Designing a minibinder against a GyrI-like protein

The target is a GyrI-like domain containing protein from Eubacteriales.

Target sequence: MREGEYIVCHFEAEDFEHLVMDAVYKAHRYLFETWLPNHSMNVSPFAAERYPSHSPDTTSMEIWVKPV

Starting minibinder: SAKITIHVAKASESELIGVRAPGLNEAIFLSGEPVSDEALERVLEFIRELPPPSARQIARRVEIIVRGRNSPEEAERLIAEIRKALAAQ

Modelled complex:
């Protein structure tokens, strides 16, 4: 993992299945197609996904992108 | 609308899928297509490099995706392969 500052998109869903089958794609679309363009930011072409909890019932995820 | 927040943070020790395996995001997580044997093999290679708690969490995500995108018979076969790989760790 590269050190430094990241833009972190945190999102939640009602359960793990909705998180990984729906919410992650909506969050990815929002981050890359709306939020980053609206803030005039360019990022490294790769996004990292983070699960704040290792619980199999986790309901939140994070998308990490590094500004260039 | 719901529960999406964006902030700045410094990198910490954490499990990062997309940085380590960019083709996996395109082949499985973002693709929408049924999971092929080739895509599954890339998942299994990635899982073998992860600490066990992280490997189990990624495997569970892939099992859910396979059940949602593949036929029940294919899903059962692919899930059996995932569980075999986890047990070998």
């Amino acid at each position: 993992m590269r050190e430094g500052e990241y833009i972190v998109c945190h999102f939640e869903a009602e359960d793990f299945e909705h998180l990984v089958m729906d919410a992650v794609y909506k969050a990815h679309r929002y981050l890359f197609e709306t939020w980053l363009p609206n803030h005039s930011m360019n990022v490294s072409p790769f996004a990292a996904e983070r699960y704040p909890s290792h619980s199999p019932d986790t309901t939140s995820m994070e998308i990490w992108v590094k500004p260039v | 609308s719901a529960k999406i927040t964006i902030h700045v943070a410094k990198a910490s020790e954490s499990e990062l899928i997309g940085v380590r395996a960019p083709g996996l995001n395109e082949a499985i997580f973002l693709s929408g297509e049924p999971v092929s044997d080739e895509a599954l093999e890339r998942v299994l290679e990635f899982i073998r490099e992860l600490p066990p708690p992280s490997a189990r969490q990624i495997a569970r995500r892939v099992e859910i995706i396979v059940r949602g995108r593949n036929s029940p018979e294919e899903a059962e076969r692919l899930i059996a392969e995932i569980r075999k790989a986890l047990a070998a760790q």

All structures and binding outcomes here come from computation, and none has been tested by experiment.

The first mutant combines K3R, I28L and R60L, and is computed to be unfavorable. Neither it nor the starting design settles into a reliable pose on the target, so contacts cannot explain the difference. The starting design remains the parent.

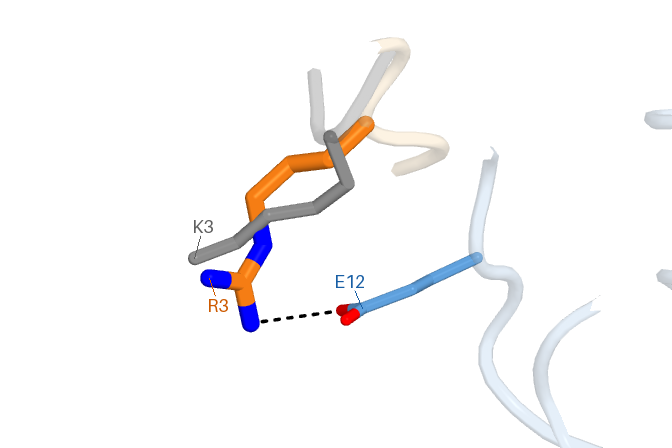
K3R near target Glu12, with the old side chain in gray, the new one in orange and the target in blue. Each close-up shows one of several predicted models, with close polar atoms joined by dashes; only those that persist from model to model count as bonds in the text.

With H7T, V8S, R20I and A21P, predicted binding is stronger, and a defined pose appears. Thr7, on the binder's first strand, forms a backbone hydrogen bond with target Val8, while Ser8 grazes target Tyr6 and Ile7. The new loop residue Ile20 rests against target Glu49, and Pro21 makes no lasting contact. Threonine suits a strand and may help the two backbones pair, though the mutations cannot be credited separately. This becomes the parent.

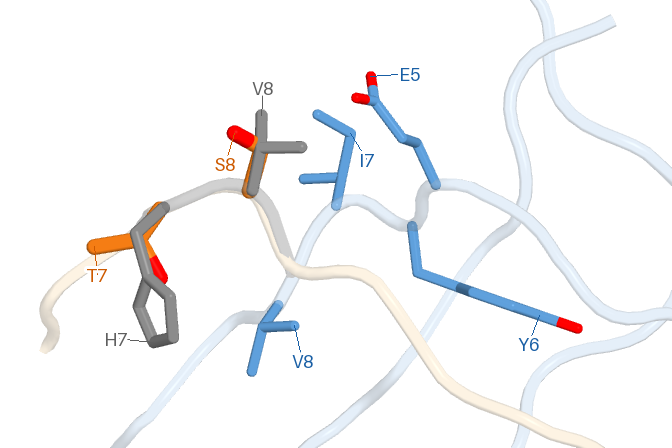
H7T and V8S beside target Glu5, Tyr6, Ile7 and Val8.

The mutant carrying I20Y, R61F and R69F is expected to be a weaker binder, and the pose dissolves. In the parent, binder Arg61 lies against target Phe16 and Val20, forms a salt bridge with Glu49 and hydrogen bonds to Tyr51. Binder Arg69 hydrogen bonds to target Tyr25. Phenylalanine can supply none of these polar links, a likely cost, and tyrosine may also crowd position 20. The parent stays.

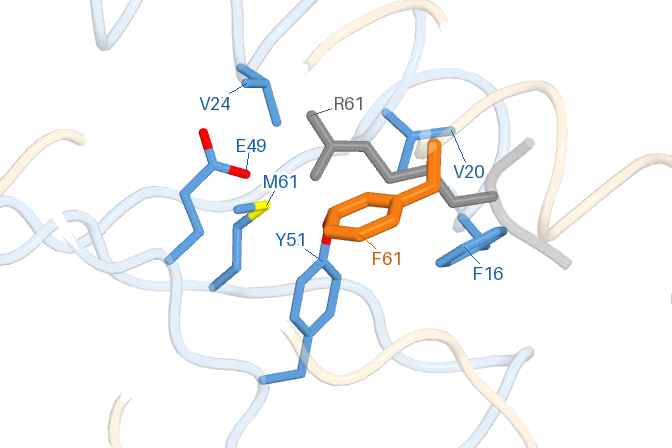
R61F among target Phe16, Val20, Glu49 and Tyr51.

A9N, P21Y and P22Y together are computed to be unfavorable, again leaving no dependable pose. The parent's Ala9 pairs with the backbone of target Tyr6 and tucks against Trp64, while its Pro22 touches target Phe46. A larger, polar asparagine may fit poorly beside the tryptophan, and replacing both prolines could loosen the turn into the binder's second helix. None is kept.

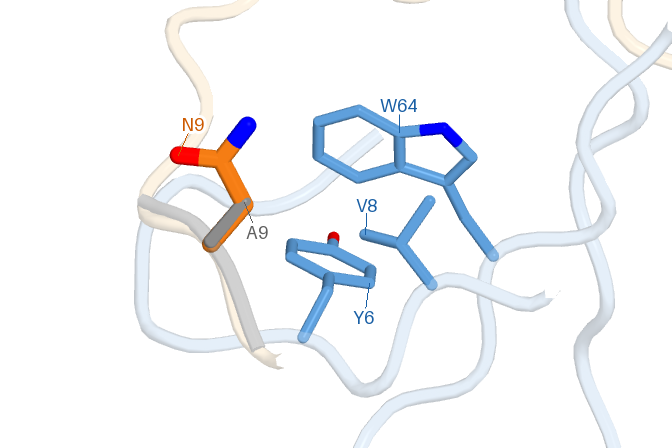
A9N next to target Tyr6, Val8 and Trp64.

Predicted binding is stronger with S54Q, Q57H and I58F, all in the binder's fourth helix. Like the glutamine before it, His57 contacts target Tyr51 and the Ser53 backbone, and it now reaches Thr58 in place of His54 and Ser55. Gln54 only brushes target Tyr51, and Phe58 gives up the contact isoleucine had there. Elsewhere, binder Pro53 meets target His54 and binder Arg61 gains a hydrogen bond to target Tyr25, while other contacts lapse. The benefit may come from a reseating of the helix. The mutant is the new parent.

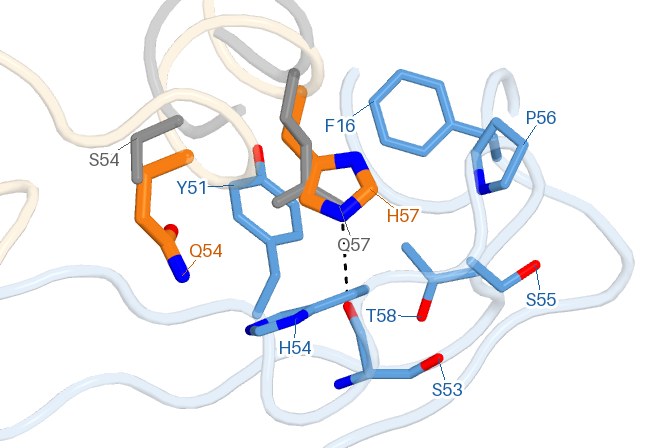
Q57H and S54Q with target Tyr51 and the loop around Ser53 and Thr58.

The pair G18N and V19L is computed to be favorable and is carried forward. Binder Asn18 skims target Ala48, Glu49 and Arg50, where glycine skimmed only Glu49. Binder Leu19 keeps valine's contact with target Phe46 and trades Ala48 for Ala47. The longer hydrophobic side chain may fit this surface better, but the contacts change too little to say.

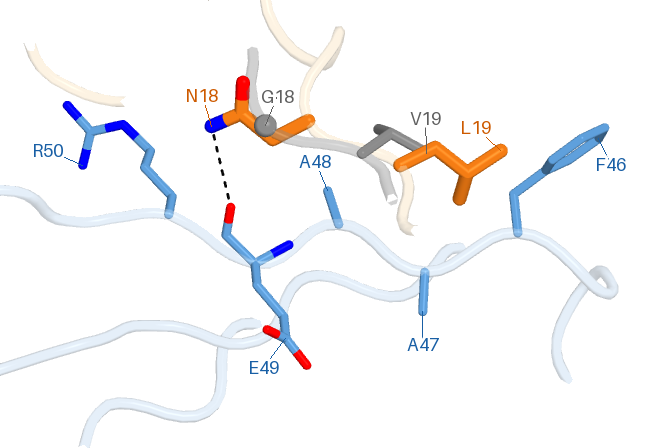
V19L and G18N along the target stretch from Phe46 to Arg50.

Adding T5P, P22L and G68K gives a mutant expected to be a stronger binder. Pro5 retains the backbone hydrogen bond to target His10, and the other two positions go from idle to engaged. Leu22 nestles against target His28, Ala47 and Glu49 and bonds to the Ala47 backbone, plausibly using the amide hydrogen that proline lacks. Lys68 forms a salt bridge with target Glu17 and lies along Met21. These gains seem to outweigh losses elsewhere, including binder Lys3's backbone bond to target Glu12. All three join the parent.

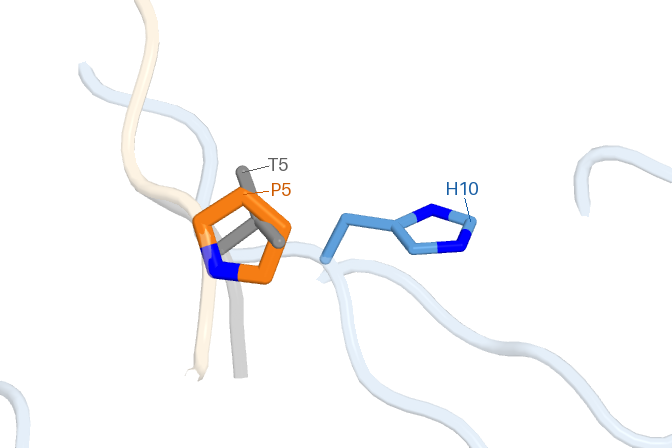
T5P beside target His10.

Predicted binding is much weaker with L22R, R60Y and I65F, and no reliable pose survives. Arginine puts a long, charged group where binder Leu22 fits against target His28 and Ala47. Tyrosine may be unable to copy binder Arg60, which touches target Phe16 and hydrogen bonds to the Pro56 backbone. Phenylalanine enlarges the residue facing target Met21. Any of these could contribute, and the parent is unchanged.

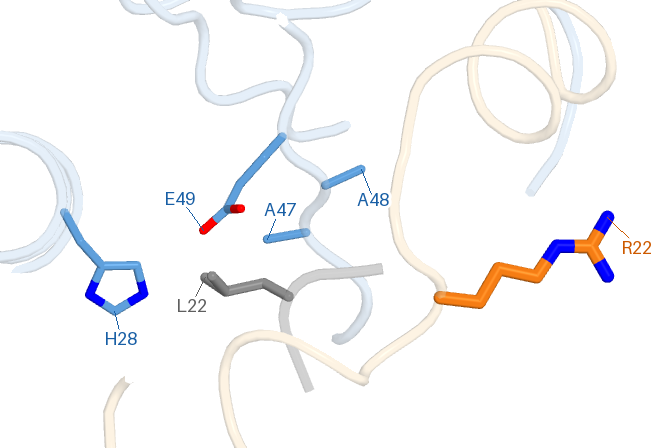
L22R near target His28, Ala47 and Glu49, with the mutant laid onto the parent's pose.

The combination of I20V, F29L and P53V is computed to be unfavorable. Binder Val20 keeps the backbone bond and packing with target Glu49, but no longer reaches Tyr51 as isoleucine does. Leu29 still only grazes target Tyr25, and Val53 still touches target His54. The shorter side chain at 20 is the most visible suspect, and the mutant is dropped.

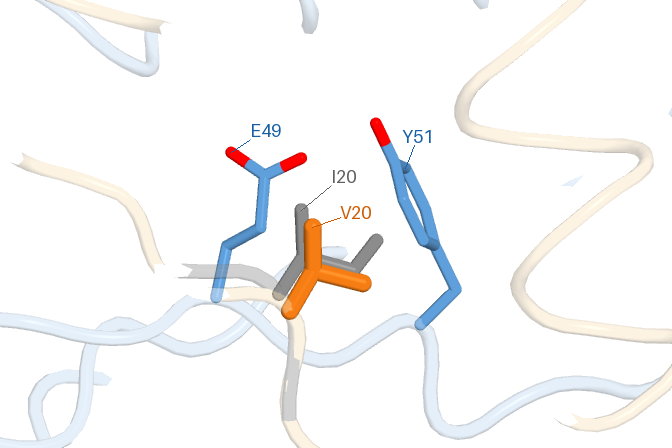
I20V with target Glu49 and Tyr51.

With P21E, E26D, H57F and R60K, the design is expected to be a far weaker binder, and it loses its pose. Binder positions 21 and 26 have little or no contact to give up. The parent's His57, however, sits against target Tyr51, Pro56 and Thr58 and hydrogen bonds to the backbone of Ser53 and Ser55. Phenylalanine keeps a ring but has no polar side-chain atoms, and lysine may not reproduce Arg60's bond to target Pro56. This loop probably needs well-placed hydrogen bond donors. The parent stands.

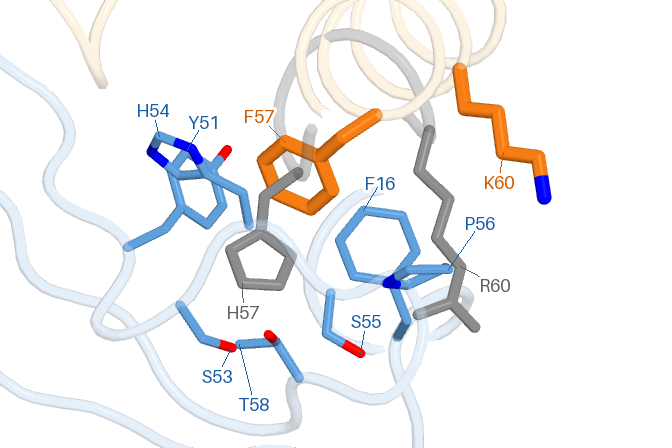
H57F and R60K by target Phe16, Tyr51 and the loop from Ser53 to Thr58.

Predicted binding is weaker for L16S, F29M, L30F and I65V. Binder Leu16 covers target Arg2, Glu3 and Tyr6, whereas serine touches only Met1. Val65 scarcely reaches target Met21, and binder Arg61 loses its hydrogen bonds to target Val20 and Tyr25. Met29 adds a hydrogen bond to target Tyr25 and Phe30 adds contact with target His28, but these apparently do not make up for the losses. The mutations are discarded.

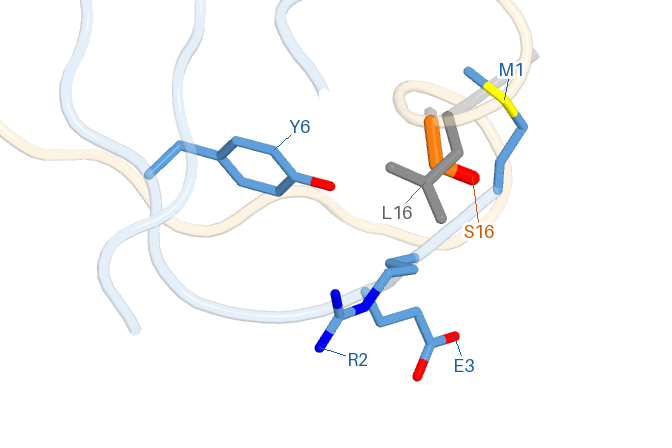
L16S near target Met1, Arg2, Glu3 and Tyr6.

K10R, F46V and I65F are computed to be favorable as a set, which gives a new parent. Binder Arg10 lies against target Gly4, which lysine only brushes, and Val46 stays off the interface. Phe65 packs against target Met21 as isoleucine did, and aromatic rings often sit well against methionine. Its acceptance here suggests that the earlier collapse involving I65F owed more to L22R or R60Y.

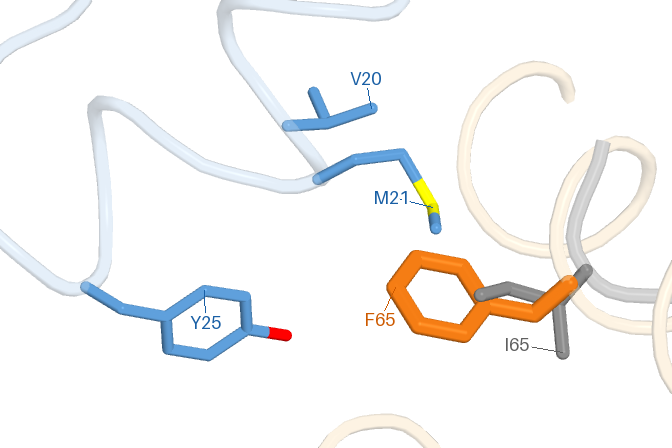
I65F with target Val20, Met21 and Tyr25.

The mutant with I4V, L19R and P53N is expected to be a much weaker binder. In the current parent, Leu19 sits against target Ala48, Arg50 and Trp64. Arginine leaves that site for target Phe46, perhaps because its charge is unwelcome beside Arg50 and the tryptophan. Binder Arg10 also loses target Gly4. Val4 adds contact with target Cys9 and Asn53 bonds to the target's Tyr51 backbone, yet neither rescues the mutant, and the parent is retained.

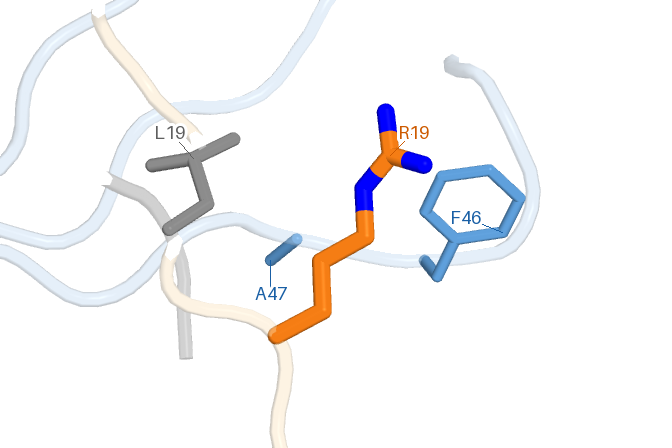
L19R near target Phe46 and Ala47, with the parent laid onto the mutant's pose.

Predicted binding is stronger with S14E, L24V, R42L and P51S. None of these binder positions touches the target steadily before or after, and binder Leu16 and Leu19 even shed some packing. The contacts do not explain the gain, which might come from the binder's own fold. This mutant takes over as parent.

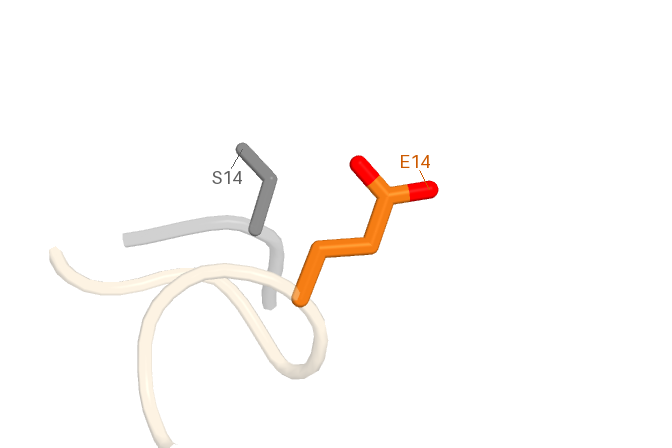
S14E, with no target residue close enough to be drawn.

V43A, Q54Y and K68H together are computed to be strongly unfavorable. Binder position 43 is away from the interface. Tyr54 hydrogen bonds to target Arg50 but gives up the packing and backbone bond that Gln54 now has with target Tyr51. His68 keeps contact with target Met21 but swaps the Glu17 salt bridge for a hydrogen bond. Binder Ile20 also loses target Tyr51. A poorer hold on that tyrosine and the missing charge pair are plausible causes. The parent is kept.

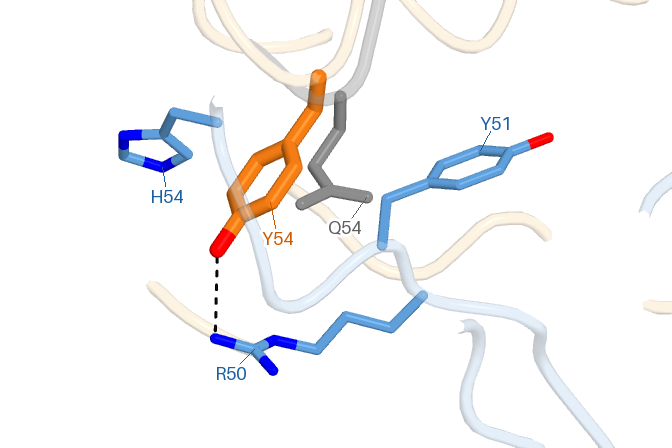
Q54Y among target Arg50, Tyr51 and His54.

With S8A, E13A and L22M, the design is expected to be a weaker binder. Binder Met22 reproduces leucine's contacts, and Ala13 keeps the backbone bond to target Glu3 while removing a nearby like charge. Ala8 stops brushing target Val8, and binder Arg10 loses its packing on target Glu5. These small shifts offer no clear explanation, and the parent stays.

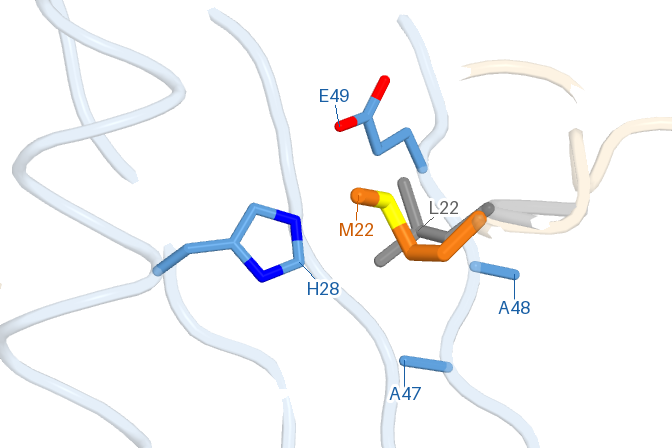
L22M with target His28, Ala47, Ala48 and Glu49.

The best design is therefore the parent that gained S14E, L24V, R42L and P51S. It has a confidently modelled interface and far stronger predicted binding than the start.

Final sequence: SAKIPITSARASEEELINLIPLGVNEAIFLSGEPVSDEALELVLEVIRELSPPQARHFARRVEIFVRKRNSPEEAERLIAEIRKALAAQ

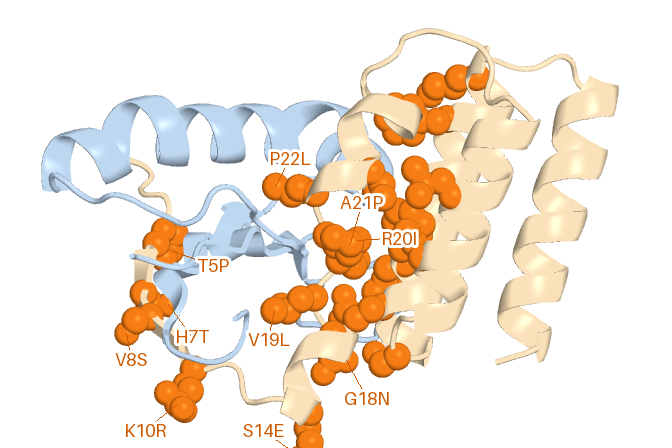
The final complex, with the target in pale blue, the binder in pale orange and side chains that differ from the start as orange spheres.

The predictions favor a binder that pairs its backbone with the target's edge, using binder positions 5, 7, 9 and 11 against target His10, Val8, Tyr6 and Gly4, with small alanines beside Trp64. They also favor aliphatic side chains in the middle of the interface: binder Leu16 at target Arg2, Leu19 at Arg50 and Trp64, Ile20 at Glu49 and Tyr51, and Leu22 at His28 and Ala47.

On the binder's fourth helix, the preference is for Gln54, His57 and Arg60 to hydrogen bond to the target backbone from Tyr51 to Pro56. Binder Arg61 and Lys68 pair with target Glu49 and Glu17, while binder Ile64 and Phe65 cover target Met21.

Since mutations always came in groups, the cautions are inferences. The predictions argue against arginine at binder positions 19 and 22, smaller side chains at 16, 20 and 65, phenylalanine or tyrosine in place of the hydrogen bonding residues at 54, 57, 60 and 61, and giving up the lysine at 68.